The binder covers a largely nonpolar patch on the mRNA interferase endoA from Clostridia, where several strands meet the end of the chain and neighboring loops add positive charge. Everything said here about binding, structures and outcomes alike, comes from computational prediction rather than measurement.

Target sequence: MSTGIQSGDVVLISLPPHEPKGHEQEGLRPAIIIAIPNGHVRYPVAIVVPVTSQTGNWTNQNPKLYIQIPQGTRGLPKLSVALIDQVRAIDVMRVTIFTIYS

Starting design, a helical minibinder of 90 residues: MSAAELNRRLARKLAKKIANGELSDEEVEIAVEFVEGQIRYTKRLLAEAMKTSPVMAERYYNRLMLLLEIHKMFLKAVKEMRKAKGIPPQ

Folding the sequences together gives this model.
């Protein structure tokens, strides 16, 4: 059965809390799917970049890491920033809402 | 299980967490606004696809119907959460 998740999709994911607490993104967040592995895999893991609507002057200070995304792009409700420095692998079970192909 | 049924099942699980107060106010806002954004985006995609591709128009229509269903679940869950916090049960 296909999950319907593809690279480039904007999804809602649940990120685990961190211990010790740092500056990693946690909790329910929009994210962009960068990669989904093909073929036989040990575990279903996707590579994602979290998105935040918390913007500021820091957004412009490193445009390779902090990619601005205008409000409305792929349905994002607010001006947002893709946090390339927060790229991570997640189990696909952490995707809570995803683009649906039927 | 179809992708639509899986997404519906996941949405019901999240709606329960909202209703039970298990999410922060920020997380509730993120969930509701995400679905609203997807509805607006899907409406735009549907309108464009109706001009160019009947196959894609059908896909976007089905996606829109599912998103509207999920939105209703979330709004109901928010009402339940607010009643539990601010107004005694009936």
């Amino acid at each position: 059965m296909s999950t319907g998740i593809q690279s480039g999709d904007v999804v809602l994911i649940s990120l685990p809390p961190h211990e010790p607490k740092g500056h990693e993104q946690e909790g329910l967040r929009p994210a962009i799917i960068i990669a989904i592995p093909n073929g036989h895999v040990r575990y279903p893991v996707a590579i994602v970049v979290p998105v935040t609507s918390q913007t500021g002057n820091w957004t412009n200070q490193n445009p390779k890491l902090y990619i601005q995304i205008p409000q409305g792009t792929r349905g994002l409700p607010k001006l947002s920033v893709a946090l390339i420095d927060q790229v991570r692998a997640i189990d696909v079970m952490r995707v809570t809402i995803f683009t649906i192909y039927s | 299980m179809s992708a639509a049924e899986l997404n519906r099942r996941l949405a019901r699980k999240l709606a329960k967490k909202i209703a039970n107060g298990e999410l922060s106010d920020e997380e509730v806002e993120i969930a509701v606004e995400f679905v609203e954004g997807q509805i607006r985006y899907t409406k735009r995609l549907l309108a464009e696809a109706m001009k160019t591709s009947p196959v894609m128009a059908e896909r976007y229509y089905n996606r829109l119907m599912l998103l509207l269903e999920i939105h209703k679940m979330f709004l109901k869950a928010v009402k339940e959460m607010r009643k539990a916090k601010g107004i005694p049960p009936q």

Each trial alters the template, meaning the best design so far. Target residues are always labelled as such; all others belong to the binder.

## Trial 1: E26W and Y41Q

On helix 2, E26 forms a salt bridge with target R29, and Y41 rests against target R74 and G75. Judged against the template, the variant's predicted hold is looser. W26 only grazes target R29, while Q41 keeps its neighbors and hydrogen bonds to the backbone of target G75. Either substitution could be responsible, and both are dropped.

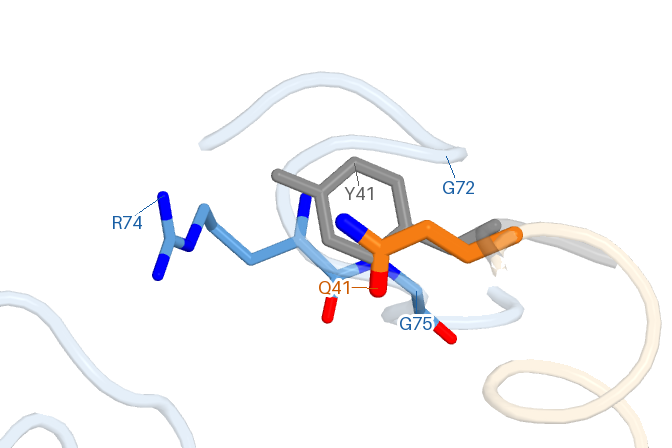
Y41Q beside target R74 and G75, with the old side chain gray, the new one orange and target residues blue. These views use one predicted model apiece and draw its polar contacts as dashes; a bond that most other predictions lack is treated as absent in the text.

## Trial 2: A3P

A3, on helix 1, lightly brushes target T3, F98, I100 and Y101. Given A3P, the variant is expected to roughly equal the template in binding. Proline settles against target T3, apparently too small a gain to matter here, and the template stands.

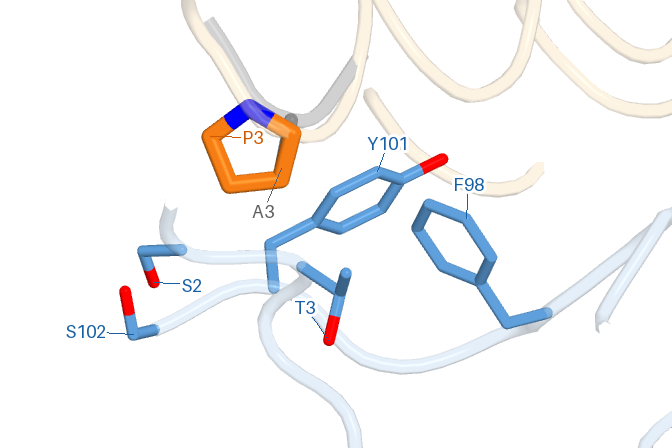
A3P with target T3, F98 and Y101.

## Trial 3: N7L and R82K

N7, on helix 1, lies against target F98 and hydrogen bonds to its backbone; R82, on helix 3, has no lasting target contact. The variant's modelled interaction keeps about the strength of the template's. L7 trades the hydrogen bond for nonpolar contact with target I97 and F98, perhaps an even exchange, and K82 stays unengaged. Neither is kept.

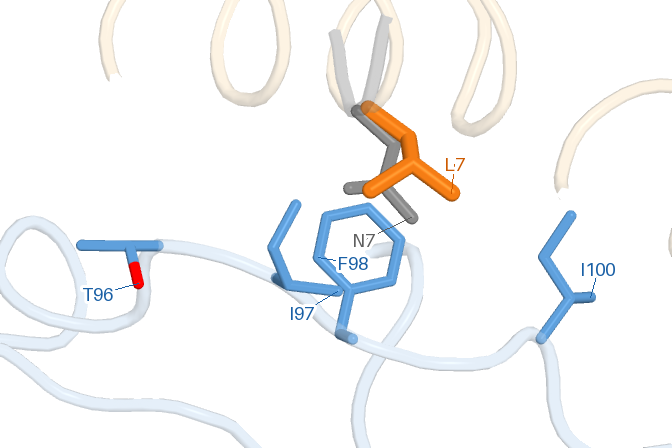
N7L with target I97, F98 and I100.

## Trial 4: G37Y and R63F

G37, on helix 2, just reaches target G75, and R63, on helix 3, hydrogen bonds to the backbone of target I100. Compared with the template, this variant has a looser computed grip. Y37 meets target G75 and P77, F63 meets target T99, I100 and Y101, and the hydrogen bond from Q38 moves from target R74 to G75. The bulky rings may disturb the fit, but their effects cannot be separated. Both are discarded.

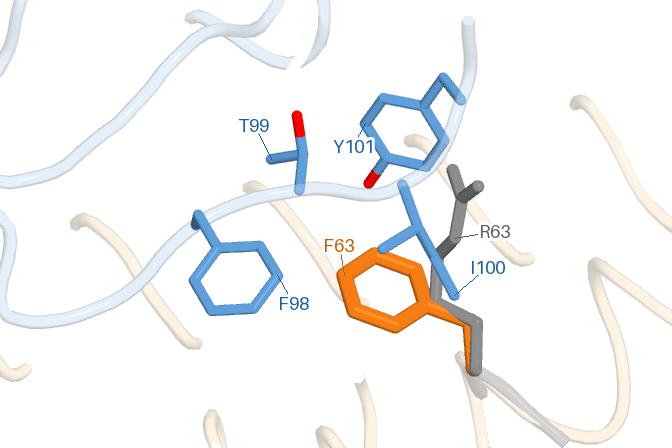
R63F with target T99, I100 and Y101.

## Trial 5: E27I and F34Y

On helix 2, E27 touches target L28 and hydrogen bonds to its backbone, while F34 nestles among target V10, V11, L12 and I97. Given these substitutions, binding is expected to fall far short of the template's. The variant cannot be placed reliably, so its contacts are unknown. A lost hydrogen bond or a hydroxyl forced into nonpolar surroundings could be the cause. The template stays.

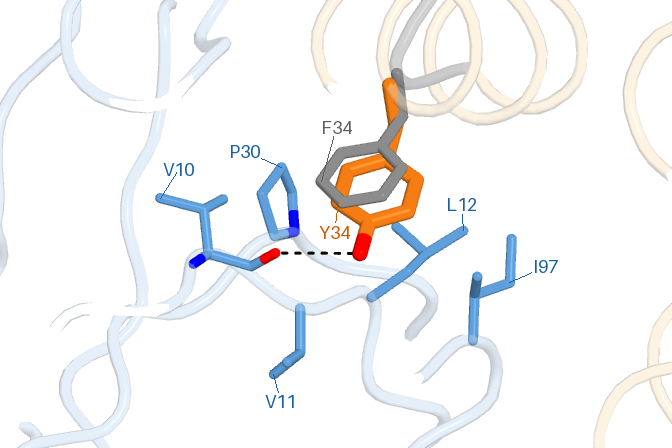
F34Y with target V10, V11, L12 and I97.

## Trial 6: A11S

A11, on helix 1, makes glancing contact with target I97. The A11S interaction is predicted to retain roughly the template's strength. Serine only skims target T96 and I97, suggesting that a small side chain contributes little here, and it is not adopted.

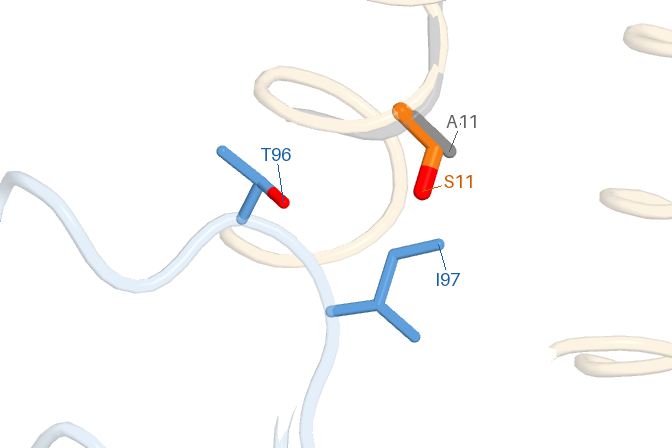
A11S with target T96 and I97.

## Trial 7: L6T

L6, on helix 1, leans on target F98. Judged against the template, the modelled hold is neither firmer nor looser. The shorter threonine has no persistent target contact, so the leucine's contribution seems dispensable. The template keeps L6.

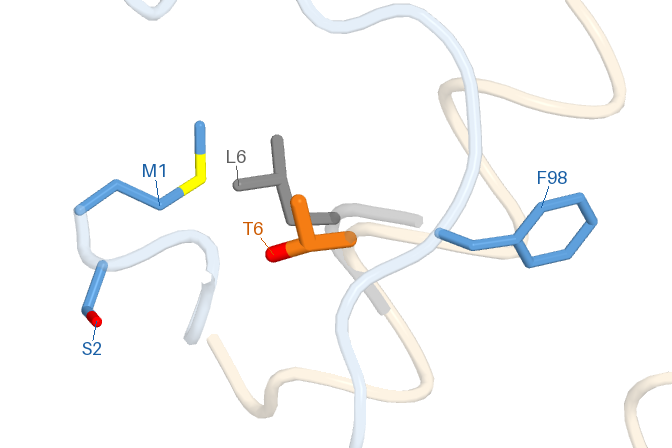
L6T with target M1, S2 and F98.

## Trial 8: L66W

L66, on helix 3, sits against target I100. With L66W, the variant is expected to bind about as well as the template. Tryptophan merely grazes target I97 and F98, so its extra surface probably goes unused. It is not carried forward.

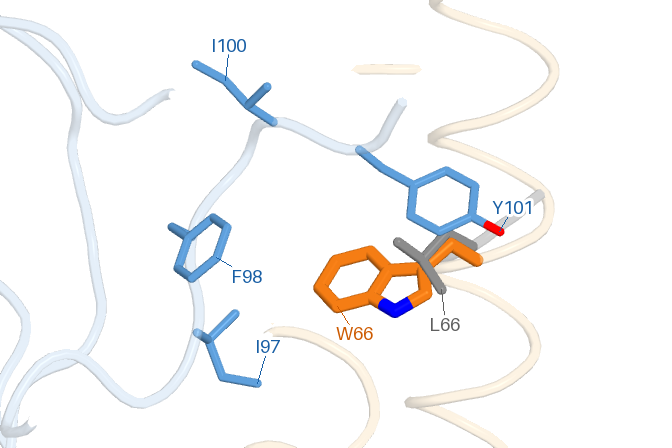
L66W with target I97, F98 and I100.

## Trial 9: Y41Q

Y41, which lies along target R74 and G75, now changes alone. The predicted interaction loses strength against the template. Q41 retains contact with target G75 but not R74. This substitution could account for the first trial's result, although glutamine reaches both neighbors there, so contacts do not fully explain the loss. Tyrosine stays.

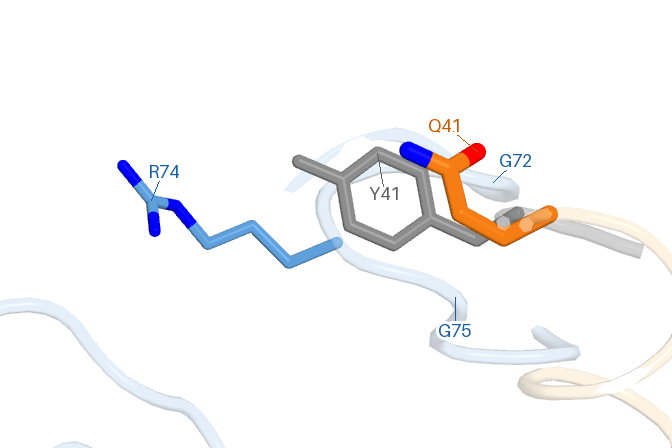
Y41Q with target G72, R74 and G75.

## Trial 10: S2F

S2 lies in the loop before helix 1, without a regular partner on the target. Beside the template's, the variant's computed hold is essentially unchanged. Phenylalanine finds no partner either, which likely explains the result, and it is left behind.

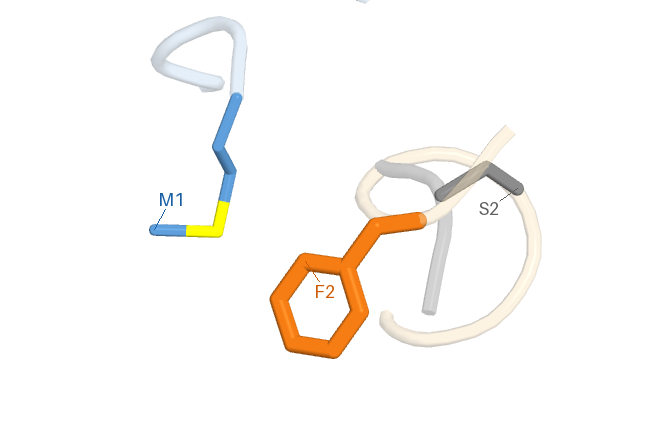
S2F with target M1.

## Trial 11: F34S

F34 occupies the nonpolar patch formed by target V10, V11, L12 and I97. Given F34S, the variant is expected to bind far more weakly than the template. No dependable bound arrangement emerges. Serine is small and polar, and together with the tyrosine trial this suggests that the patch needs a large side chain free of polar groups. F34 remains.

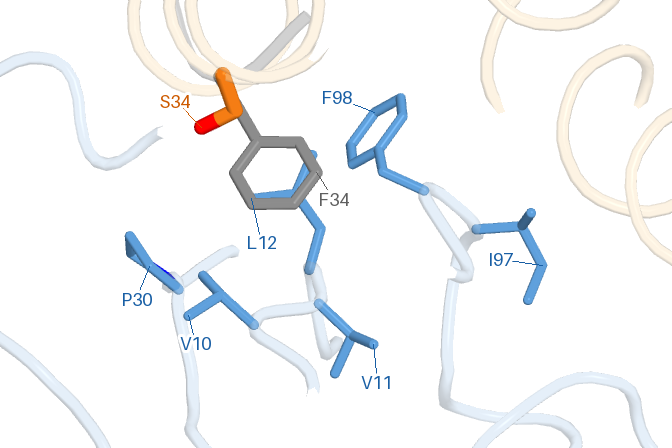
F34S with target V10, V11, L12, P30 and I97.

## Trial 12: L10K and E26S

L10, on helix 1, contacts target T96 and F98, and E26 pairs with target R29. The modelled interaction stays near the template's strength. K10 preserves the leucine's contacts and hydrogen bonds to the backbone of target M93 and V95, while S26 gives up the salt bridge. Gain and loss may cancel, or both may be small. Neither substitution is retained.

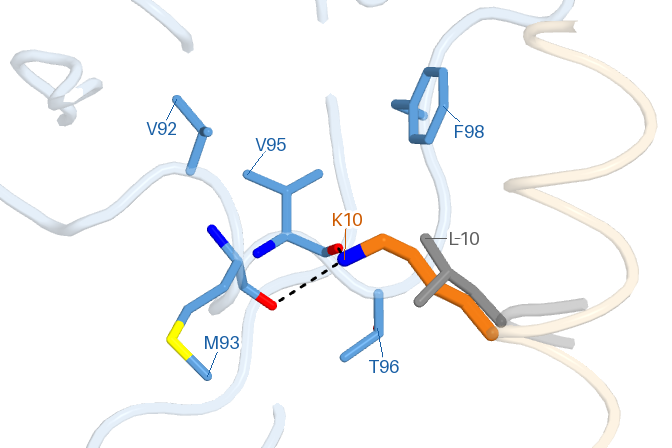
L10K with target M93, V95, T96 and F98.

## Trial 13: R63M

R63 donates a hydrogen bond to the backbone of target I100. Judged against the template, the R63M variant's predicted hold is firmer. Methionine lies against target T99 and I100. Elsewhere, T42 hydrogen bonds to target Y101, L45 contacts that same residue and L6 reaches target M1, although the E26 salt bridge is lost. A flexible, uncharged side chain probably lets the target's tail settle against the binder. This variant becomes the template.

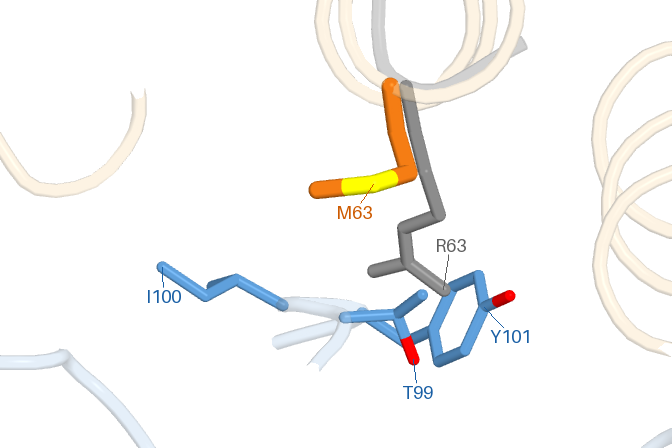
R63M with target T99, I100 and Y101.

## Trial 14: A3P and L10K

In the new template, A3 brushes target T3, F98 and I100, and L10 rests on target T96 and F98. Given both substitutions, the variant is expected to surpass the template in binding. P3 fits against target T3 and I100. K10 contacts target V95 and T96 and hydrogen bonds to the backbone of target M93 and V95, plausibly because lysine combines a nonpolar stem with a donor tip. Neither substitution is isolated on this template, so the credit goes to the pair, and both are carried forward.

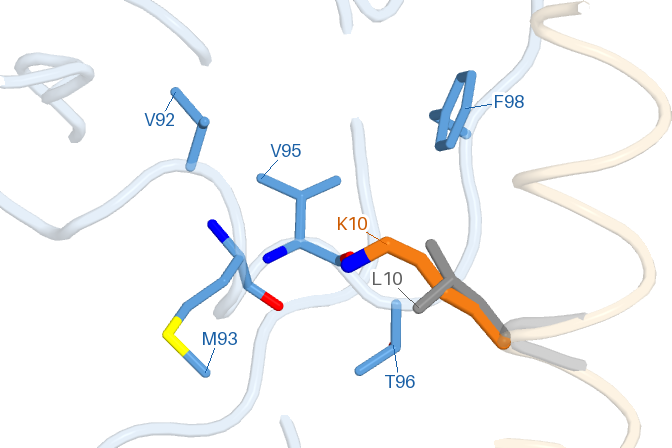
L10K with target M93, V95 and T96.

## Trial 15: N7L

N7 still touches target F98 and hydrogen bonds to its backbone. The computed interaction of the N7L variant gains greatly in strength over the template. Leucine nestles against target I97, F98 and I100, the last of which it does not engage in trial 3. That earlier variant carries R82K and lacks P3, K10 and M63, so the benefit seems to depend on context: L7 may complete a nonpolar cluster with P3 and M63 around target I100. N7L joins the template.

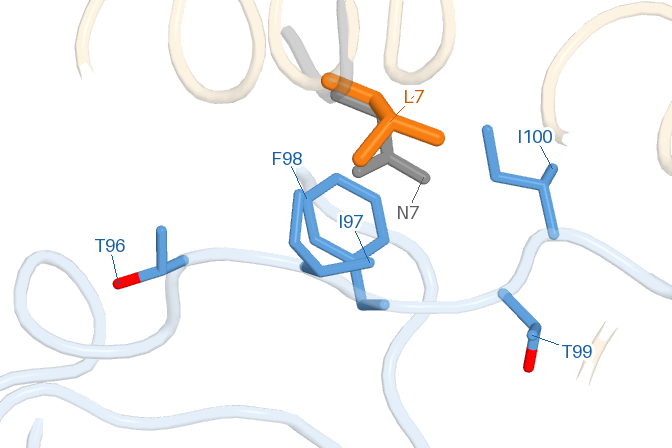
N7L with target I97, F98, T99 and I100.

## Trial 16: K10T and Y41E

K10 hydrogen bonds to the backbone of target M93 and V95 and touches target V95 and T96. Y41 lies along target R74 and G75, now also hydrogen bonding to the arginine. Relative to the template, the predicted hold is about the same. T10 contacts target T96 and bonds to its backbone, while E41 stays against target R74 and G75. Threonine may replace one backbone interaction with another, and glutamate may suit the nearby positive charge better than glutamine does, though neither effect is isolated. The template is unchanged.

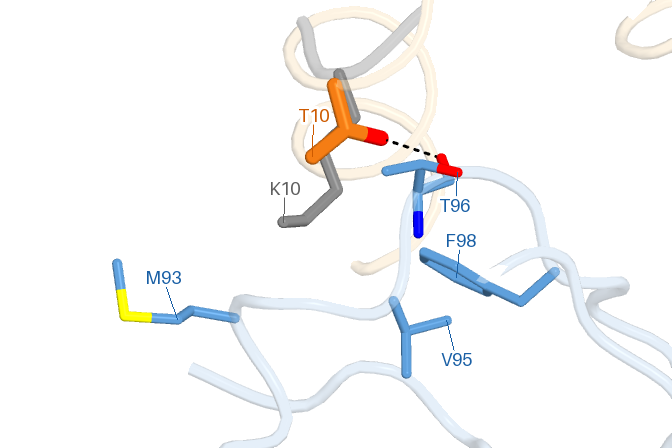
K10T with target M93, V95 and T96.

## What the target favors

The best design comes from trial 15. It carries A3P, N7L, L10K and R63M, and is predicted to bind far better than the starting design.

Final sequence: MSPAELLRRKARKLAKKIANGELSDEEVEIAVEFVEGQIRYTKRLLAEAMKTSPVMAERYYNMLMLLLEIHKMFLKAVKEMRKAKGIPPQ

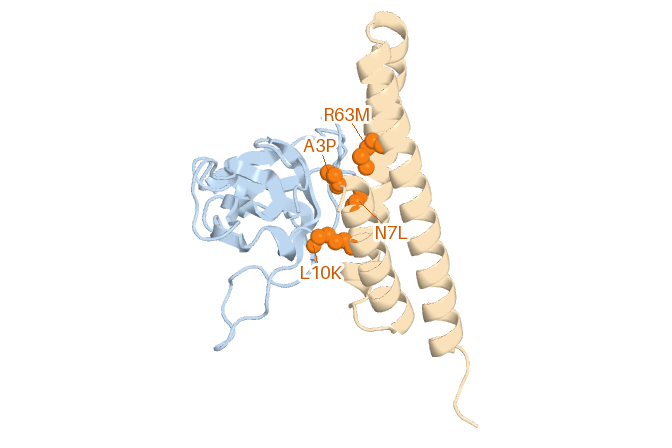
The final complex, with the target pale blue, the binder pale orange and the side chains that differ from the start as orange spheres.

The predictions favor phenylalanine at binder position 34, seated among target V10, V11, L12, P30 and I97. Along the target's tail, they favor flexible, nonpolar methionine at 63, then proline at 3 together with a lysine at 10 that reaches the target backbone, and, in that setting, leucine at 7. Tyrosine at 41 suits the loop at target R74 and G75. Glutamates at 26, 29 and 33 complement target R29 and K78, although their individual value is not established.

The predictions argue against serine at 34 and glutamine at 41, and against the pairs E27I with F34Y and G37Y with R63F. Added aromatic bulk at 2 or 66 brings no computed benefit. Above all, they favor nonpolar side chains that fit together around the target's exposed nonpolar residues.